# Fitting a minibinder to a Fromanvirus helix-turn-helix protein

The surface this binder covers is mostly helical, with valines, leucines and alanines exposed among glutamates, and a loop and strand alongside. It belongs to a helix-turn-helix DNA binding domain protein from Fromanvirus. The binder is a 94-residue minibinder. Every structure and every effect on binding here comes from computation, not experiment.

Target sequence: MTAMLDVRPRARSTDPEASHDAAARLSTADTHCRALLEAFAVVAPEALTDVEAAELIGMDRVEAGRRGADLRAKGLIRWVLDRESGKPVRRYMESTGRRCGISKVTEQGLAFLAS

Starting binder: HLKSESEYDRDRKRDYLKQLKKQLKFLNRFFSEGKFPESDEVEKKKDELVKKLDRLKENNGSLKEFAKLQLEFYRFAKKFMPKEEFKEFIEMLQ

The two are predicted to dock like this:
């Protein structure tokens, strides 16, 4: 069930601390996903880059990129796509010197926060 | 939707202010209807948020400052509103 758990188990863990640490990491990732989702939600209907969302809530930029990918995979936020090309719309970010995709919260994302 | 950076920031700030006014009106209604817990903490925090909004409007606050205030309004609602009323608040965001 590797797709169900984002933990790299050592096949069979006989160490209770190892099982506890794995559960703690999953809980932390869920907490970070919810926090990042809130950032996208509070600025609706506006869109943010993952960097902008990270700055709003004080999250590490690398962590926000990972959690943003998780949120998109779950359909809780989505890329804003250019109507003609079908590719993500990008915003230039002076803080990174890169063009970054922008995302919006989805109806599913808002329903998740309301549950 | 694609505009110059400065025009984009001005339009975003206007939208945030509009959203904050909508959130404040919604929260004030719930407050007057007795839907928040009765406590000095709740009243004091609400007054603090309203004062911050007024200051940002008077001082032509930055886009980032308005976004942070939106997050504060959200967190206030999340912490103090009963669950069913919080669902209504979330639905108002769209």
């Amino acid at each position: 069930m590797t797709a169900m758990l984002d933990v790299r188990p050592r096949a069979r863990s006989t160490d209770p601390e190892a099982s506890h640490d794995a559960a703690a990491r999953l809980s932390t990732a869920d907490t970070h996903c919810r926090a990042l989702l809130e950032a996208f939600a509070v600025v609706a209907p506006e869109a943010l880059t993952d960097v902008e969302a990270a700055e709003l809530i004080g999250m590490d930029r690398v962590e926000a990129g990972r959690r943003g990918a998780d949120l998109r995979a779950k359909g809780l936020i989505r890329w804003v796509l250019d109507r003609e090309s079908g590719k993500p719309v990008r915003r230039y970010m002076e803080s990174t010197g890169r063009r970054c995709g922008i995302s919006k919260v989805t109806e599913q994302g808002l329903a998740f926060l309301a549950s | 939707h694609l505009k110059s950076e400065s025009e984009y920031d001005r339009d975003r700030k206007r939208d945030y202010l509009k959203q904050l006014k909508k959130q404040l009106k919604f929260l004030n209604r719930f407050f007057s209807e007795g839907k928040f817990p009765e406590s000095d903490e709740v009243e004091k925090k609400k007054d603090e948020l309203v004062k911050k909004l007024d200051r940002l409007k008077e001082n032509n606050g930055s886009l980032k400052e308005f976004a942070k205030l939106q997050l504060e309004f959200y967190r206030f609602a999340k912490k103090f509103m009963p669950k069913e009323e919080f669902k209504e608040f979330i639905e108002m965001l769209q």

At the start, the binder's helix 1 faces target V43, E46, E52 and R91. Helix 3 lies across target E38, V42, L56 and I57, while helix 4 and the tail meet target L110 and A114. Each mutant is made from the best design so far, called the parent, and compared with it. Edits always refer to the binder.

## The N-terminus and helix 3

Problem: Is any binding penalty predicted from L2I?

Solution: None, and no bonus either. Binder position 2 lies in a loop, where neither leucine nor isoleucine keeps a steady contact with the target. The parent stays.

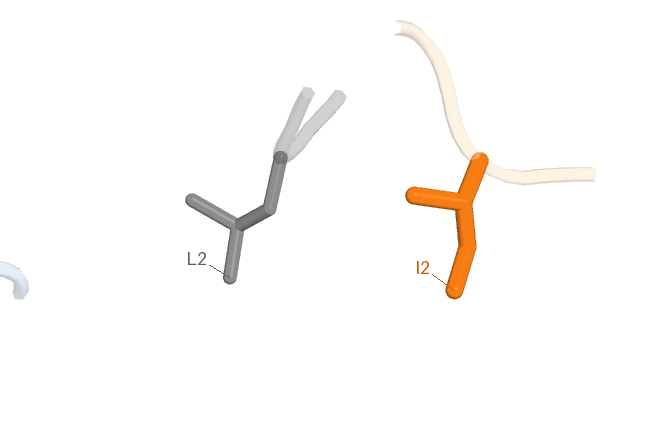
L2I, with the old binder laid onto the new pose and no target residue near enough to draw; close-ups show old side chains in gray, new ones in orange and target residues in blue. Here and below, any dashes link polar atoms that lie close in one sampled model; some don't hold up in repeat predictions, and the text doesn't count them.

Problem: Explain briefly how L71K changes predicted binding.

Solution: It erodes it severely. In the parent, L71 of helix 3 nestles against target V42, L56 and I57. With lysine, the complex cannot be modelled with confidence. A likely reason is that a charged group gives up water to enter this greasy patch and gets little in return. The edit is dropped.

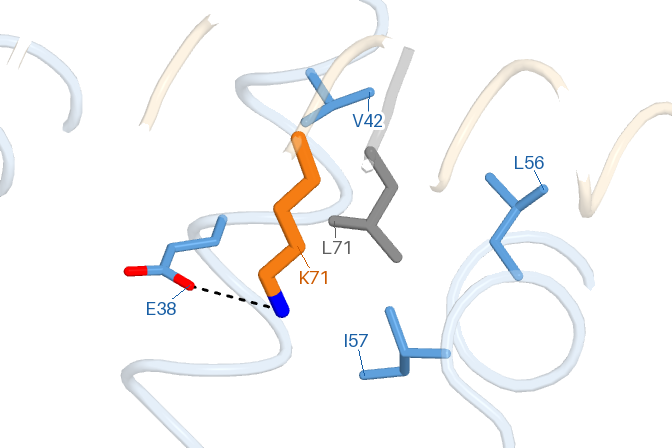
L71K with target E38, V42, L56 and I57.

Problem: Could you check whether Q70R gives the target a stronger predicted partner than the parent?

Solution: Yes, a stronger one. Q70, in helix 3, rests on target V42 and hydrogen-bonds to its backbone. Arginine reaches further, bonding to the backbone of target V42, V43 and A44 and lying against both valines. This wider coverage appears to outweigh the loss of binder R12's salt bridge to target E46. Q70R joins the parent.

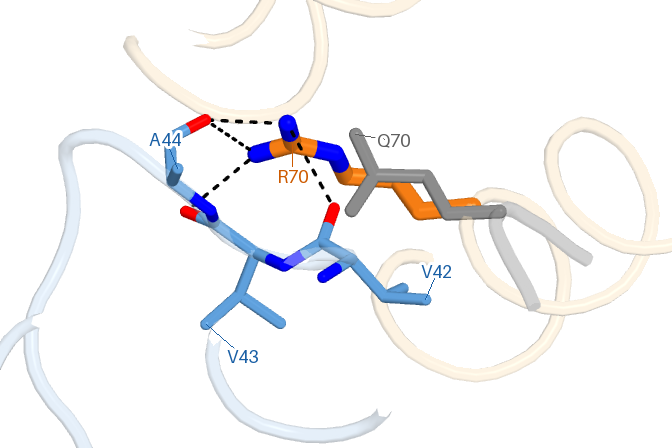
Q70R with target V42, V43 and A44.

## The flanks of the interface

Problem: Is the K87W mutant a predicted improvement over the parent?

Solution: No, it is a big step backward. K87, in helix 4, leans on target A114, but the tryptophan mutant has no reliable placement on the target. The rigid double ring may be too bulky here, though no contacts can confirm that. Lysine stays.

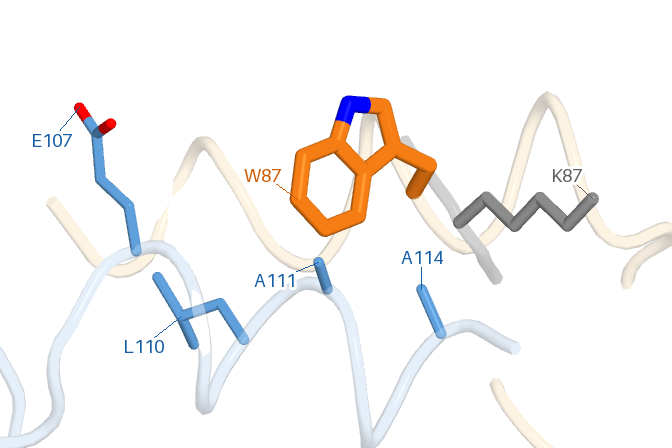
K87W with target E107, L110, A111 and A114.

Problem: Which better describes the modelled K68F mutant, a stronger binder than the parent or a weaker one?

Solution: Neither; it is about equivalent. K68, in helix 3, only grazes target L56 in this parent. Phenylalanine settles against that leucine, yet the added hydrophobic contact brings no clear benefit and is not kept.

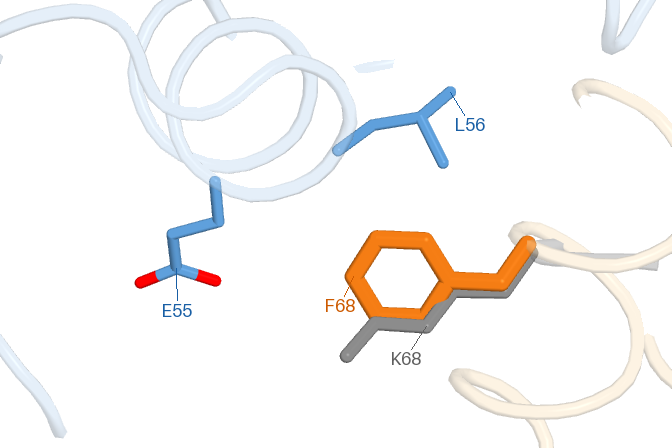
K68F with target E55 and L56.

## Helix 1 and the target's loop

Problem: What happens to predicted binding when the binder carries R12Q?

Solution: It probably deteriorates. R12 forms a salt bridge with target E52, although it also sits near the positive target R91. Neutral glutamine gives up both interactions and rests against target E46. The salt bridge seems to be worth more than the repulsion costs, so arginine stays.

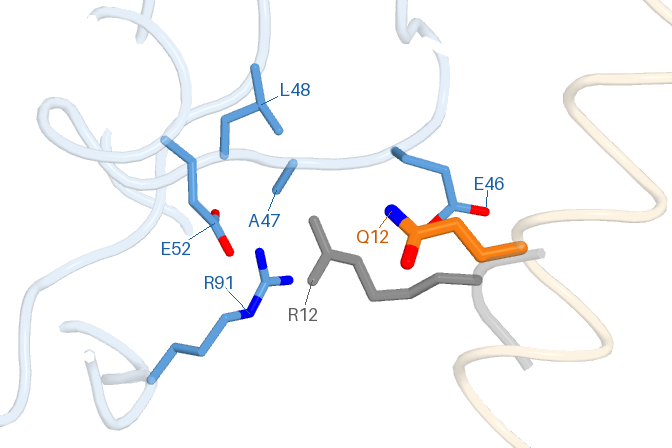
R12Q with target E46, A47, L48, E52 and R91.

Problem: Any predicted binding penalty from Y16L?

Solution: Yes, a heavy one. The ring of Y16 spans target V43 and E46, whereas leucine reaches only V43. Helix 3 also changes its contacts: binder L71 leaves target L56 as binder A67 meets it, and binder R70 loses its bond to the target's V43 backbone. The broad ring may therefore help seat the whole binder, and it is retained.

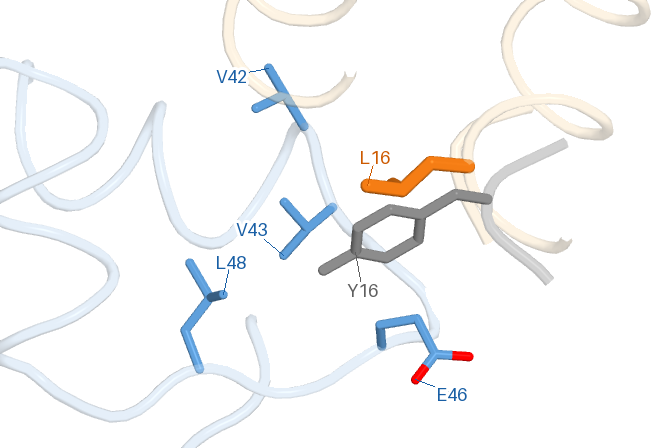
Y16L with target V42, V43, E46 and L48.

## Helix 3 and the tail

Problem: How does A67E+L93S change modelled binding?

Solution: It erodes it sharply. A67, in helix 3, just brushes target V42 and L56; glutamate instead presses on target V43, and binder R70 loses its bond to that residue's backbone. In the tail, L93 lies against target A41, while serine only skims target A44. Crowding, a misplaced charge or lost hydrophobic contact could each contribute, and this mutant cannot separate them. Neither edit is kept.

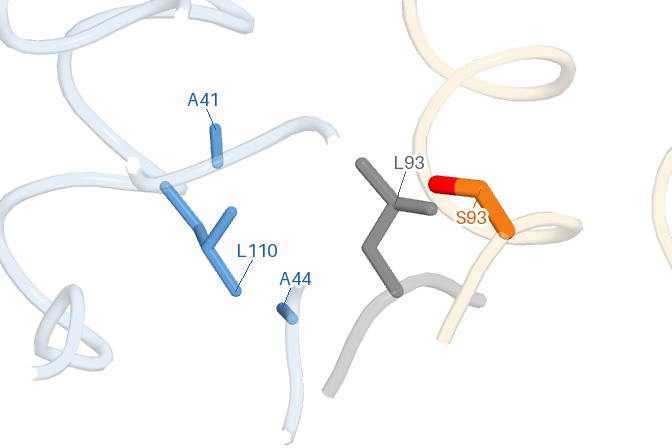
The L93S edit with target A41, A44 and L110.

Problem: Can you check whether A67L makes a stronger partner than the parent in the model?

Solution: No, a much weaker one. Like glutamate, leucine pushes against target V43, and binder R70 again loses its backbone bond there. Binder R12 also loses its salt bridge to target E52. Since an uncharged replacement is costly on its own, size is the likely problem: alanine may let helix 3 lie close to the target. The parent stands.

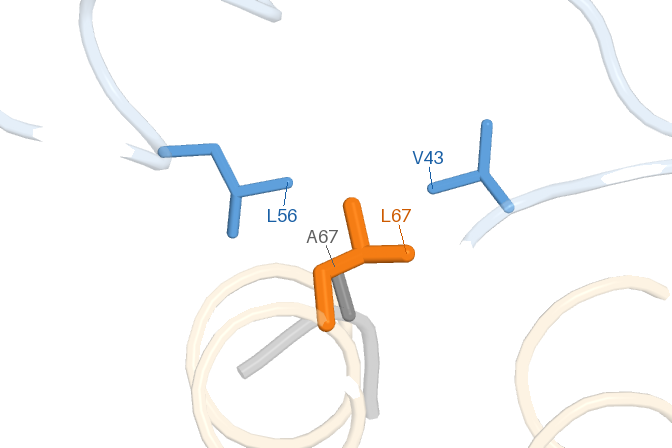
A67L with target V43 and L56.

## Helices 4 and 1

Problem: Is I90Y expected to improve on the parent's binding?

Solution: No, it is a major setback. I90, in helix 4, fits against target L110 and A114. With tyrosine, no dependable arrangement of the complex emerges, perhaps because the long ring cannot fit between the helices. The edit is discarded.

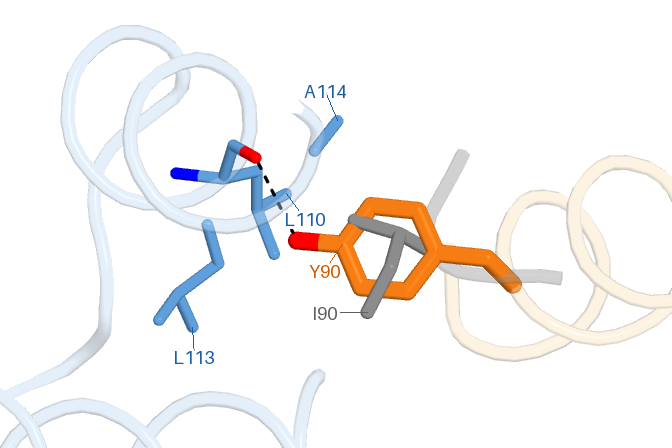
I90Y with target L110, L113 and A114.

Problem: Is the D15N+I90V mutant predicted to be a stronger binder than the parent, or a weaker one?

Solution: A stronger binder. D15, in helix 1, puts a negative charge near target E46. Asparagine is similar in size but neutral, and it lies against E46 and hydrogen-bonds to it. Valine at binder position 90 keeps isoleucine's contacts with target L110 and A114. Trading repulsion for a hydrogen bond is a plausible benefit, but neither edit is tested alone, so the credit belongs to the pair. Both enter the parent.

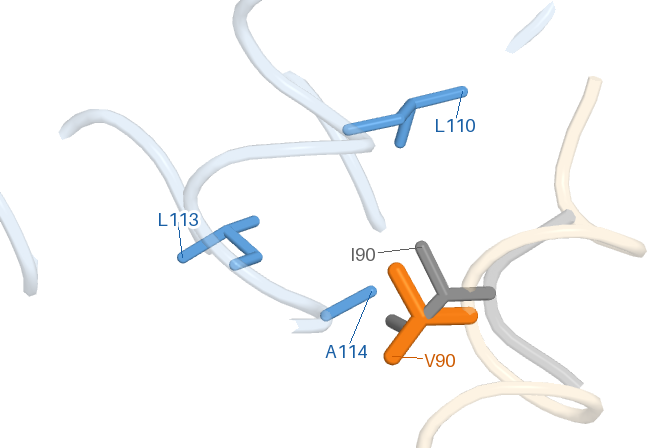
The I90V edit with target L110, L113 and A114.

## The rim of the interface

Problem: What happens to modelled binding with K64L?

Solution: It probably stays level. K64, in helix 3, forms a salt bridge with target E55, which leucine replaces with simple packing. Elsewhere, binder Y8 gains a hydrogen bond to target R91, and binder A67 meets target L56. The gains may offset the loss, or the salt bridge may contribute little. The parent is unchanged.

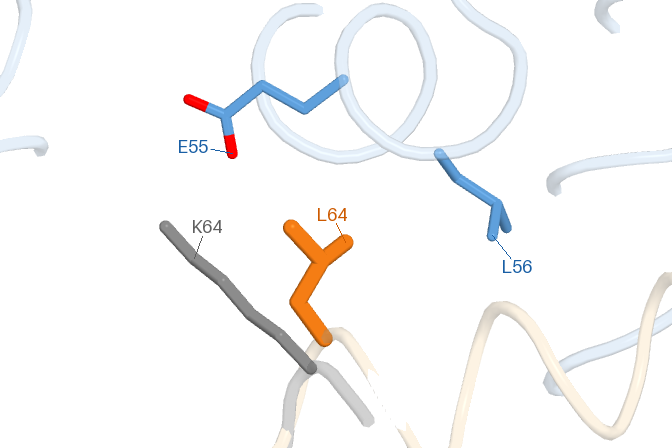
K64L with target E55 and L56.

Problem: Does the model show any binding penalty from K87A?

Solution: None, nor any bonus. Alanine touches target A114 just as lysine does, suggesting that the long, charged end of K87 adds little. Tryptophan's poor showing at this position thus looks more like excess bulk than a missing charge. The edit is not adopted.

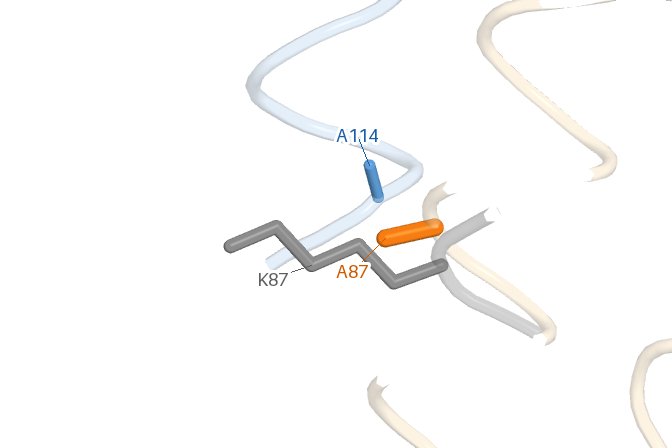
K87A with target A114.

## Helix 3 over the target's valines

Problem: Explain briefly what R70D+Y74F does to predicted binding.

Solution: It erodes it badly. Aspartate at binder position 70 still touches target V42, but loses arginine's backbone bonds and its contact with target V43. It also brings negative charge to an already acidic surface. Phenylalanine at 74 keeps tyrosine's packing on target E38 and V42, but lacks the hydroxyl that bonds to E38. Binder Q19 moves from target P45 to a hydrogen bond with the target's A44 backbone. Either edit could drive the loss, and both are dropped.

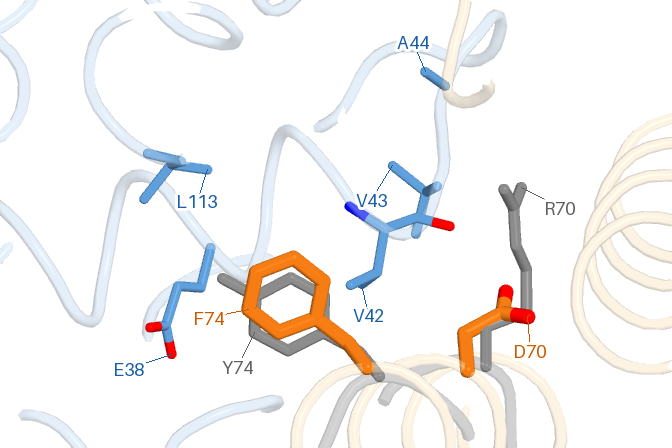
R70D+Y74F with target E38, V42, V43, A44 and L113.

Problem: Could you check whether R70L offers the target a stronger predicted partner than the parent?

Solution: Yes, a stronger one. Leucine cannot make arginine's backbone bonds, but it still covers target V42 and V43. Binder Q19 again leaves target P45 and bonds to the target's A44 backbone. Covering both valines, as arginine and leucine do but glutamine and aspartate do not, seems to matter more than hydrogen bonding from this position. Leucine may also do so with less cost in displaced water. R70L is carried forward.

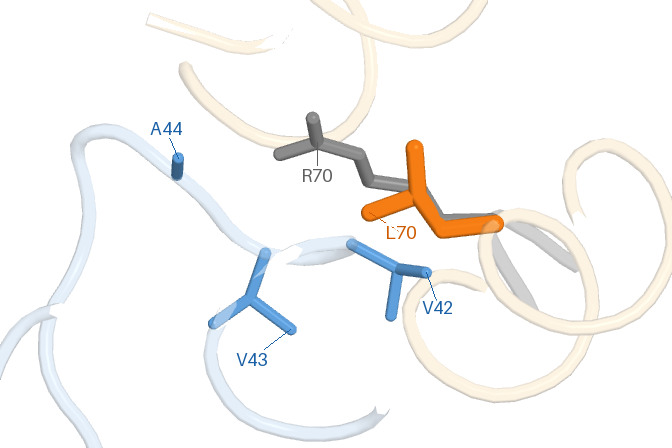
R70L with target V42, V43 and A44.

Problem: Is the Y74I mutant an improvement over the parent in predicted binding?

Solution: No, it is a long step backward. Y74 lays its ring against target E38 and V42 and hydrogen-bonds to E38. With isoleucine, the binder's placement becomes uncertain. The shorter, branched side chain offers neither ring nor hydroxyl, and which matters more remains open. Tyrosine stays.

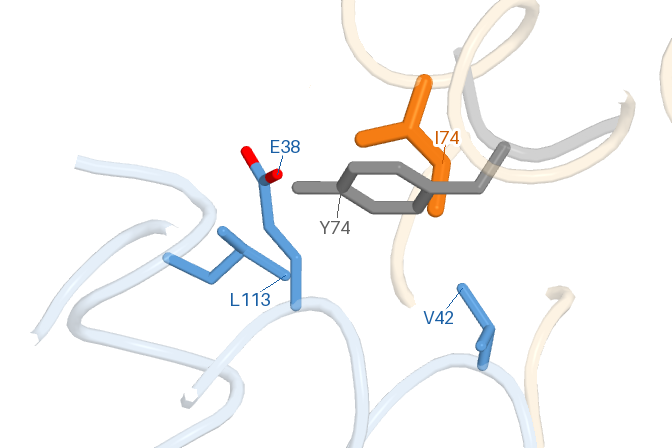
Y74I with target E38, V42 and L113.

## The edge of helix 4

Problem: On the parent that now carries L70, is K87A a stronger or weaker predicted binder?

Solution: Neither; it is about equivalent, as before. Alanine again preserves the contact with target A114, so the lysine's charge still appears dispensable. The parent is kept.

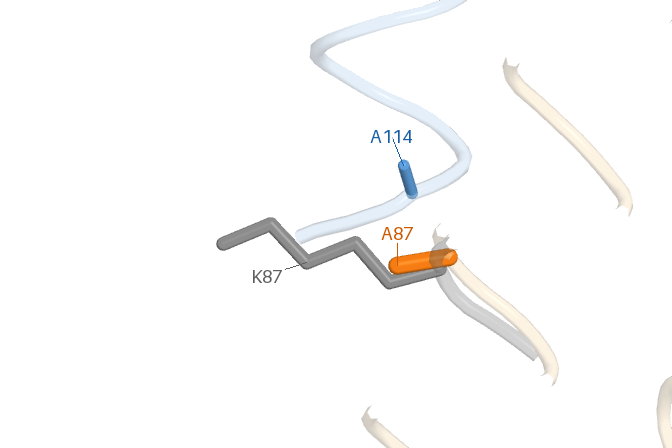
K87A with target A114.

## What this target wants from a binder

The best design overall carries D15N+Q70L+I90V relative to the start. Its interface is modelled with confidence, and it is predicted to bind far better than the starting binder.

Final binder: HLKSESEYDRDRKRNYLKQLKKQLKFLNRFFSEGKFPESDEVEKKKDELVKKLDRLKENNGSLKEFAKLLLEFYRFAKKFMPKEEFKEFVEMLQ

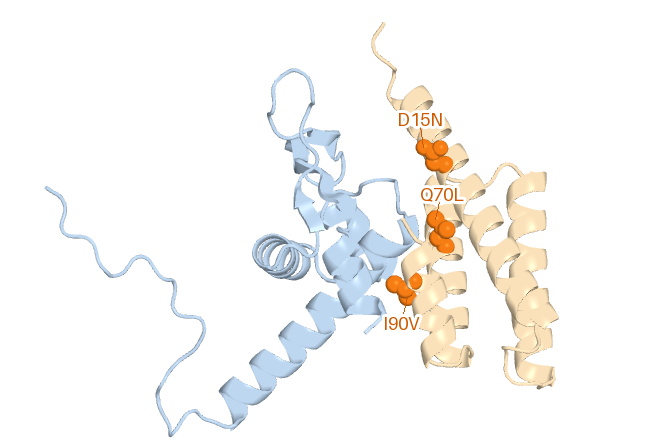
The whole final complex, with the target in pale blue, the binder in pale orange and side chains that differ from the start as orange spheres.

The predictions favor a hydrophobic centre on helix 3. Binder L70 covers target V42 and V43, L71 meets target V42 and L56, and Y74 combines packing on target V42 with a hydrogen bond to target E38. A small alanine at binder position 67 appears to leave room for that close fit.

On helix 1, they favor Y16 across target V43 and E46, and positive R12 beside target E52. Neutral N15 next to target E46 is favored together with compact V90, which helix 4 sets against target L110, L113 and A114. Binder positions 2, 64 and 68 tolerate the replacements tried, and 87 accepts lysine or alanine.

The predictions argue against larger side chains at binder position 67, lysine at 71, bulky rings at 87 or 90, removing the charge at 12, and replacing the tyrosine at 16 or 74 with a smaller aliphatic side chain.